Target, the NlpC/P60 domain of protein P54 from Enterococcus faecium: SVNGAAIVAEAYKYIGTPYVWGGKDPSGFDCSGFTRYVYLQVTGRDIGGWTVPQESAGTKISVSQAKAGDLLFWGSAGGTYHVAISLGGGQYIHAPQPGENVKVGSVQWYTPDFAVSM

Starting binder, a nanobody (VHH) of 123 residues: EVQLVESGGGLVQAGGSLRLFCAASGFPVRNTPMSWLRQAPGKRREWVALIWPNGTTYYADSVKDRFTISRDNAKNTVSLQMNSLKPEDTAIYFCARDHASRPDDDDDYAAYWGQGTQVTVSS

Predicted starting complex, target first:
Amino acid sequence: SVNGAAIVAEAYKYIGTPYVWGGKDPSGFDCSGFTRYVYLQVTGRDIGGWTVPQESAGTKISVSQAKAGDLLFWGSAGGTYHVAISLGGGQYIHAPQPGENVKVGSVQWYTPDFAVSM
Amino acid sequence: EVQLVESGGGLVQAGGSLRLFCAASGFPVRNTPMSWLRQAPGKRREWVALIWPNGTTYYADSVKDRFTISRDNAKNTVSLQMNSLKPEDTAIYFCARDHASRPDDDDDYAAYWGQGTQVTVSS
Repeated sequence: SVNGAAIVAEAYKYIGTPYVWGGKDPSGFDCSGFTRYVYLQVTGRDIGGWTVPQESAGTKISVSQAKAGDLLFWGSAGGTYHVAISLGGGQYIHAPQPGENVKVGSVQWYTPDFAVSM
Repeated sequence: EVQLVESGGGLVQAGGSLRLFCAASGFPVRNTPMSWLRQAPGKRREWVALIWPNGTTYYADSVKDRFTISRDNAKNTVSLQMNSLKPEDTAIYFCARDHASRPDDDDDYAAYWGQGTQVTVSS
């Protein structure tokens, strides 16, 4: 299984990186470009180019079961539109939207629909 | 379940205006990027405008300064004000729940959209 602490440590390096729609590297990320890049750095595996393929990178679980390093998804499976890296404890890190940077968010303010155990 | 219903299309003279509406059900429009796309006969579907949850808007160059996307969170609707219409704006217009990232391959793009509303601009 994936080392969640290593994933979280890598993800934190990119706090402040601008959101860029279609961005996949530290010059600018979109949501799935961020998760993909972090997983490439830590694990060497490409988890998928956008949110829908990333749904299959692990086992679907509920948001309440998500641990640090797991993925959180918004939207129905097959039709997801956003993805983030869980920090555990109802927090996550993500590239959110234009005009913002990679940052920490909370499930109570922006609630994912499901998670994927990595 | 998730439904998007577009309305407001019709026939209009070049230089005229139309306002399109999109009624969403099954999800709150405030939580997701929402967009308008269009498809002219024989052409690929093209993105037109997008509004993000924080209110940030983005437009295709071909419609910039002529079209305005807006969202009414209370009514759960998205609209597109189209001014200074040109014959090349003729298309079926679709409202979509958009994607917060772009796919590497456009063939894998999956978004919910409605049946569309026809806009025809005559000279």

The site on the target consisted mostly of loop residues (Tyr19, Trp21, Trp50, Gly75, Ser76, Gly78, Gly79, Thr80, Gln97, Pro98, Glu100 and Tyr110), with Val52 in a helix and Tyr81 in a strand. Residues were numbered sequentially along each chain, not by an antibody scheme.

All structures and outcomes were computational predictions of the binding interface, not measurements. Each trial made one swap in a complementarity-determining region (CDR) of the binder and was compared with the parent sequence, the best design up to that point.

For the p.Asp104Tyr variant in CDR3, the first trial, predicted binding was as poor as that of the starting binder. Neither design could be placed on the target with confidence, so there were no reliable contacts by which to compare the acidic and aromatic side chains. The parent sequence was unchanged.

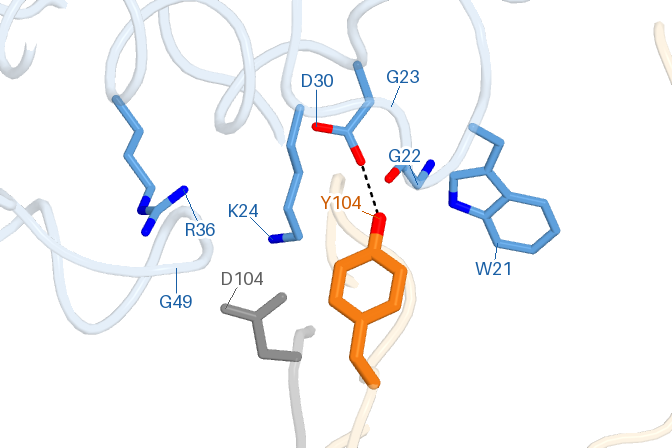
The p.Asp104Tyr swap, with the old side chain in gray, the new one in orange, and target residues including Trp21, Asp30 and Arg36 in blue. Dashes in these pictures mark polar contacts in a single prediction; the text goes by what most predictions agree on, which may be fewer bonds.

On the second trial's prediction, p.Ala100Gly in CDR3 would make binding slightly stronger. The binder now adopted a defined position, in which the Gly100 backbone formed hydrogen bonds to target Tyr19 and to the backbone of target Tyr81. Glycine lacks alanine's methyl group and allows a wider range of backbone angles, either of which may have helped the loop settle against the site. The swap was carried forward.

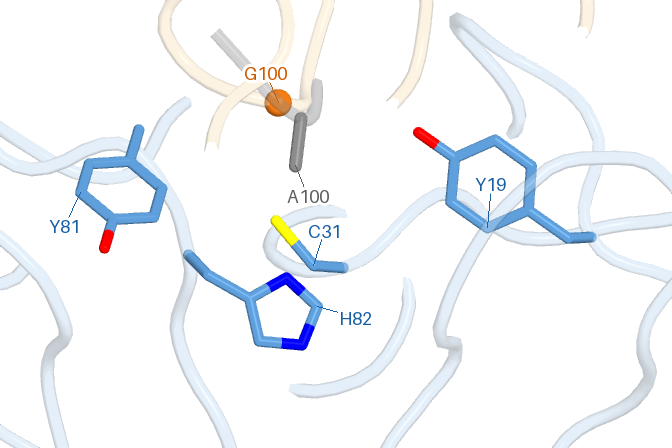
The p.Ala100Gly swap with target Tyr19, Cys31, Tyr81 and His82.

In the third trial, p.Tyr112His in CDR3 kept predicted binding roughly steady. Binder Tyr112 had rested against target Gly79, whereas the variant with the smaller, more polar histidine had no dependable placement. The contacts therefore did not explain the similar result, and Tyr112 was kept.

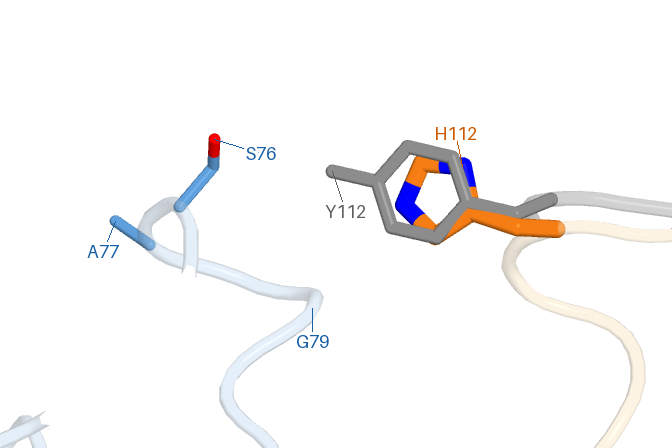
The p.Tyr112His swap with target Ser76, Ala77 and Gly79.

For the p.Thr32Pro variant in CDR1, the fourth trial, the interface was predicted to bind far better. Threonine and proline both lay against target Tyr81, so no new partner accounted for the gain. Proline restricts the backbone and offers a nonpolar ring that sits well on aromatic faces, and it may have held CDR1 in a shape suited to that tyrosine. Pro32 joined Gly100 in the parent sequence.

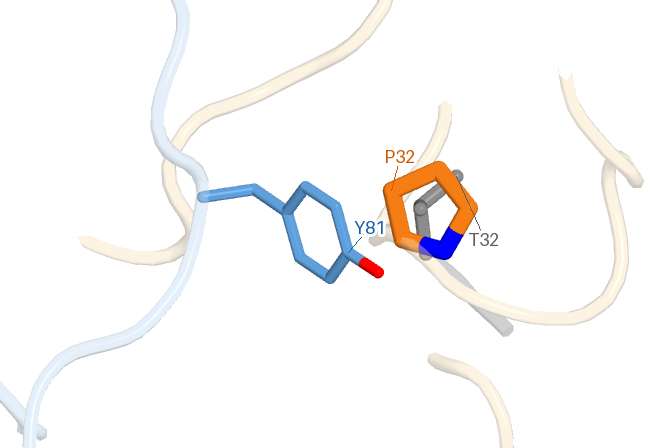
The p.Thr32Pro swap with target Tyr81.

As modelled in the fifth trial, p.Arg97Tyr in CDR3 would make binding weaker. Both residues formed a hydrogen bond to the backbone of target Gly79, but arginine also lay along target Tyr81, while tyrosine leaned on Gly79 instead. Elsewhere, binder Asn31 gained contact with target Tyr81, and binder His99 with target Gly79 and Thr80. Against this, binder Asp108 left target Trp50, and binder Ala111 and Tyr112 left Gly79. A rigid ring in place of a flexible chain may have rearranged CDR3 unfavorably. Arg97 was retained.

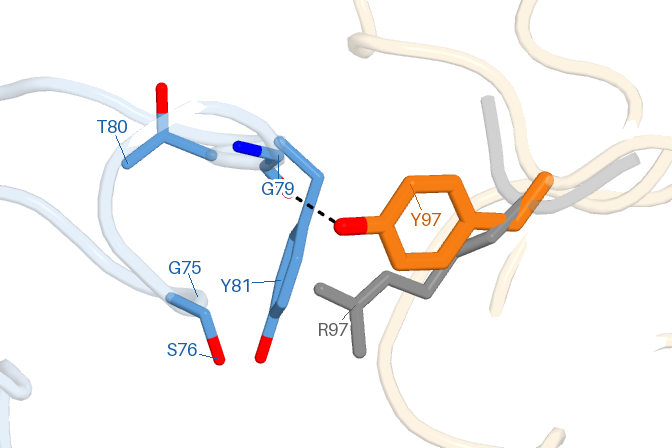
The p.Arg97Tyr swap with target Gly75, Ser76, Gly79, Thr80 and Tyr81.

In the sixth trial, p.Pro53Ile in CDR2 lowered predicted binding sharply. Binder Pro53 had only grazed target Gln97, yet with isoleucine the nanobody could no longer be positioned reliably. This suggested that proline mattered for the shape of the loop, or that a branched side chain did not fit. The swap was discarded.

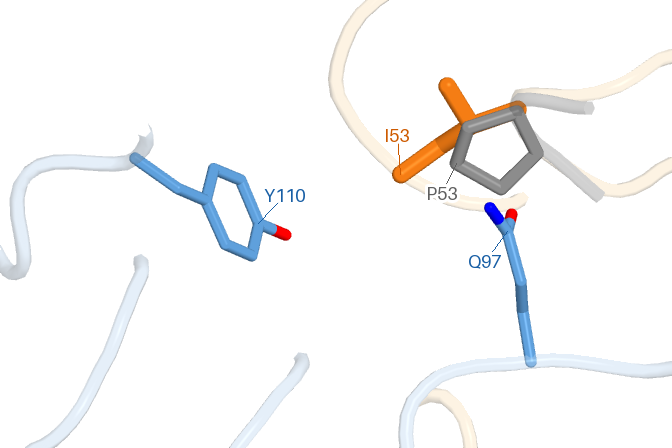
The p.Pro53Ile swap with target Gln97 and Tyr110.

For the p.Ser101Ile variant in CDR3, the seventh trial, the interface was computed to bind better. Serine had formed a backbone hydrogen bond to target Trp21 and another hydrogen bond to target Ser32. Isoleucine traded these for packing against target Trp50, whose broad indole ring suits a hydrophobic partner.

The rest of the interface also shifted. Hydrogen bonds appeared from the binder's Asn31 backbone to target Tyr110 and from binder Asn54 to target Glu100, and binder Pro53 settled onto target Gln97. Binder Gly100 lost its bond to target Tyr19, while binder Asp108 and Tyr112 came away from target Trp50 and Gly79, respectively. The gain may have reflected both the nonpolar contact and this wider adjustment. Ile101 entered the parent sequence.

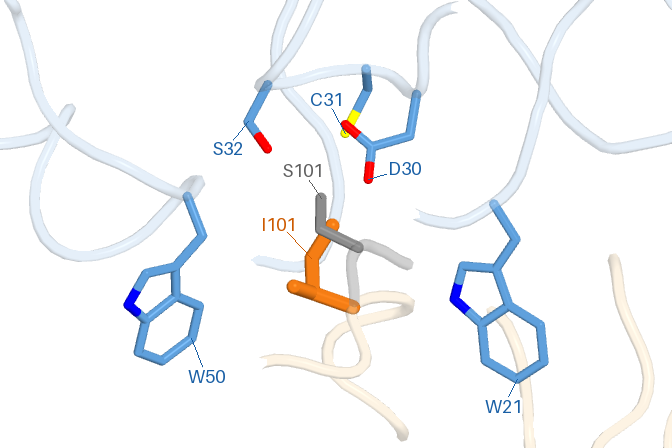
The p.Ser101Ile swap with target Trp21, Asp30, Cys31, Ser32 and Trp50.

On the eighth trial's prediction, p.Asp104Tyr, repeated in the updated parent sequence, would make little difference to binding. Neither aspartate nor tyrosine made a consistent contact from this CDR3 position. Packing of binder Thr56 on target Pro98 and of binder Arg102 on target Trp21 was lost without evident cost. Asp104 stayed.

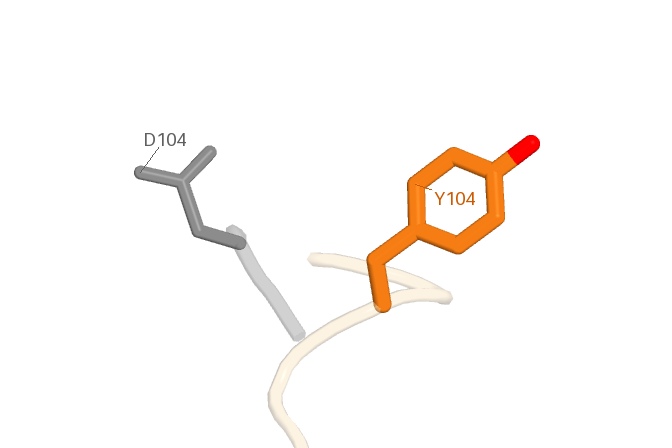
The p.Asp104Tyr swap, with the old binder laid onto the new pose and no target residue close enough to be drawn.

In the ninth trial, p.Thr56Ile in CDR2 left modelled binding about level. Both branched side chains rested on target Pro98, so exchanging a hydroxyl for more hydrocarbon apparently added little. Binder Asp108 regained target Trp50, while binder Asn54 lost its hydrogen bond to target Glu100. The swap was not adopted.

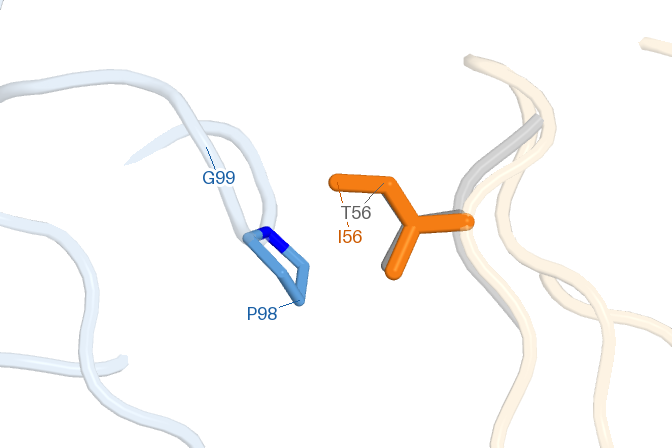
The p.Thr56Ile swap with target Pro98 and Gly99.

For the p.Arg102Gly variant in CDR3, the tenth trial, the interface was predicted to bind worse. Arginine had lain against target Trp21, which glycine scarcely reached. Binder His99 lost its contacts with target Gly79 and Thr80 and, along with binder Asn31, met target Tyr81; binder Thr56 left target Pro98. Arginine's long chain and flat guanidinium group can cover an indole ring, and losing that cover, or loosening the loop, plausibly caused the decline. Arg102 was kept.

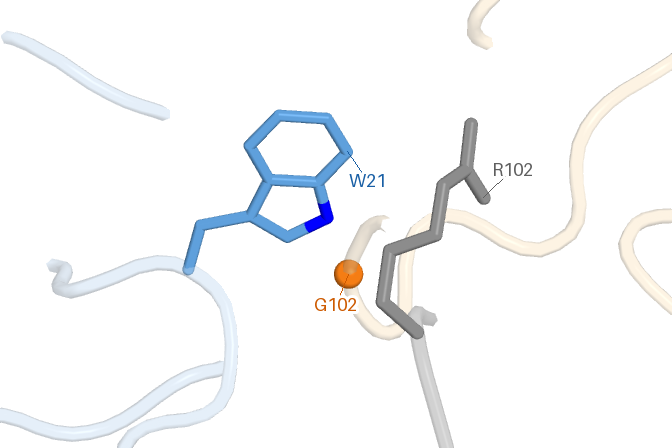
The p.Arg102Gly swap with target Trp21.

As computed in the eleventh trial, p.Pro32Ile in CDR1 would make binding much weaker. Proline had packed against target Tyr81, but the isoleucine variant had no trustworthy placement. Since threonine had also fared far worse than proline, the position appeared to need proline's compact ring or backbone constraint rather than hydrophobicity alone. Pro32 remained.

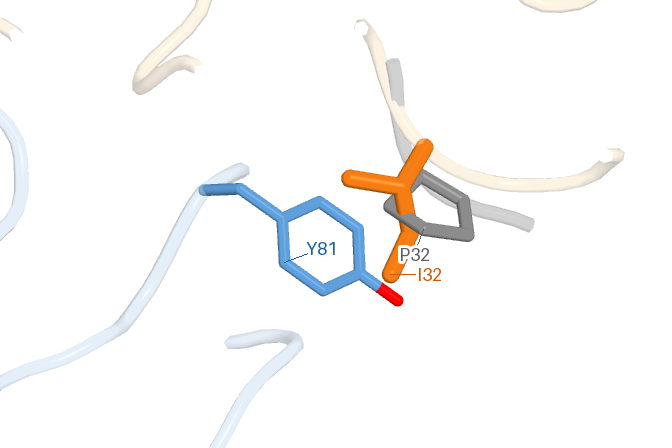
The p.Pro32Ile swap with target Tyr81.

In the twelfth trial, p.Ala111His in CDR3 lowered predicted binding. Alanine had only brushed target Gly78 and Gly79. Histidine packed against target Trp50 and Gly79 and formed a hydrogen bond to the backbone of target Thr80. However, binder His99 lost those same Gly79 and Thr80 contacts, and binder Thr56 left target Pro98. The larger residue seemed to displace a neighbor that already served this loop, and Ala111 was retained.

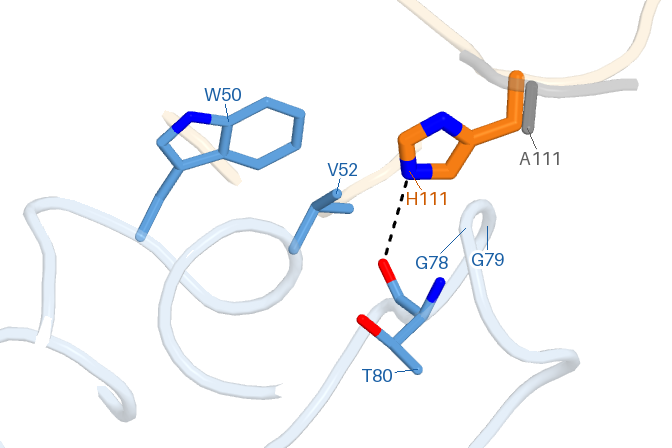
The p.Ala111His swap with target Trp50, Val52, Gly78, Gly79 and Thr80.

For the p.Arg97Trp variant in CDR3, the thirteenth trial, the interface was expected to bind far worse. Arginine had rested on target Tyr81, whereas tryptophan left the binder's position uncertain. Together with the tyrosine result, this suggested that bulky aromatic rings fitted poorly where a slender, charged chain had been accommodated. The swap was rejected.

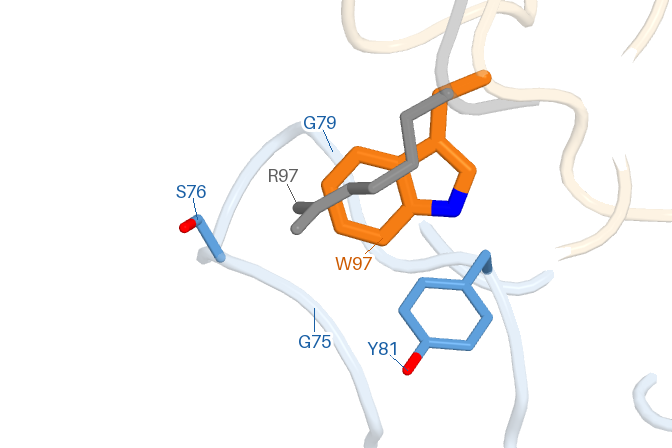
The p.Arg97Trp swap with target Gly75, Ser76, Gly79 and Tyr81.

On the fourteenth trial's prediction, the reversion p.Gly100Ala in CDR3 would make binding much weaker. In the parent sequence, the Gly100 backbone now formed a hydrogen bond to target Trp21; with alanine, the backbone bonded instead to target Tyr19 and Tyr81. Binder Ile101 gained target Asp30 and Thr51, and binder Pro103 gained target Trp50. Meanwhile, binder Pro33, Pro53 and Asn54 lost their respective contacts with target Tyr81, Gln97 and Glu100. Accommodating the methyl group may have shifted CDR3 at the expense of the other two loops. Gly100 was kept.

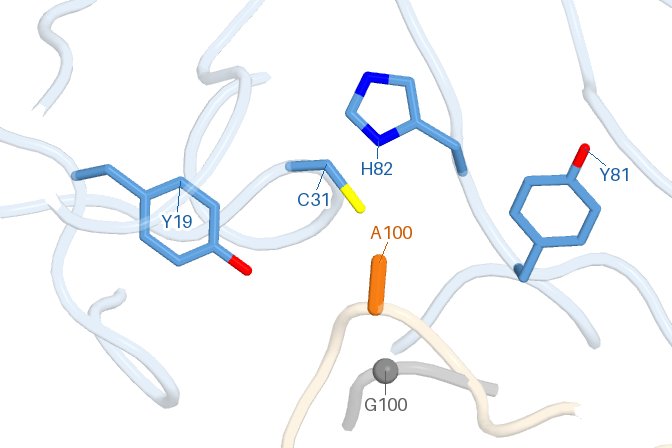
The p.Gly100Ala swap with target Tyr19, Cys31, Tyr81 and His82.

The best design overall carried p.Thr32Pro, p.Ala100Gly and p.Ser101Ile. It was predicted to bind far better than the starting nanobody, with moderate confidence in the modelled interface.

Final binder: EVQLVESGGGLVQAGGSLRLFCAASGFPVRNPPMSWLRQAPGKRREWVALIWPNGTTYYADSVKDRFTISRDNAKNTVSLQMNSLKPEDTAIYFCARDHGIRPDDDDDYAAYWGQGTQVTVSS

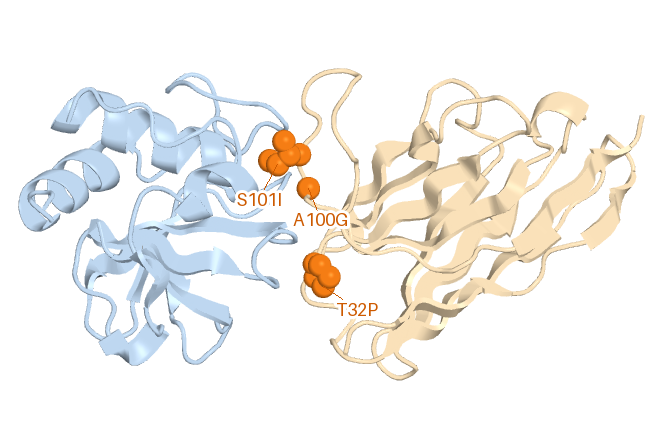
The final complex, with the target in pale blue, the binder in pale orange, and side chains that differ from the start as orange spheres.

The predictions favored a binder that covered the target's aromatic residues. Binder Pro32, Pro33 and Arg97 met target Tyr81, binder His99 and Ile101 met target Trp50, and binder Leu50, Trp52, Tyr58 and Arg102 met target Trp21. CDR2 also lay against target Tyr19, Gln97 and Pro98. Hydrogen bonds from binder Asn31, Asn54, His99, Gly100 and Tyr112 completed the interface.

Among the binder positions tested, the predictions favored proline at 32 and 53, glycine at 100, a hydrophobic side chain such as isoleucine at 101, arginine at 97 and 102, and a small residue at 111. The swaps at 56, 104 and 112 offered no advantage. They disfavored isoleucine in place of either proline, aromatic rings at 97, even a methyl group at 100, loss of the side chain at 102, and added bulk at 111 that gained contacts at a neighbor's expense.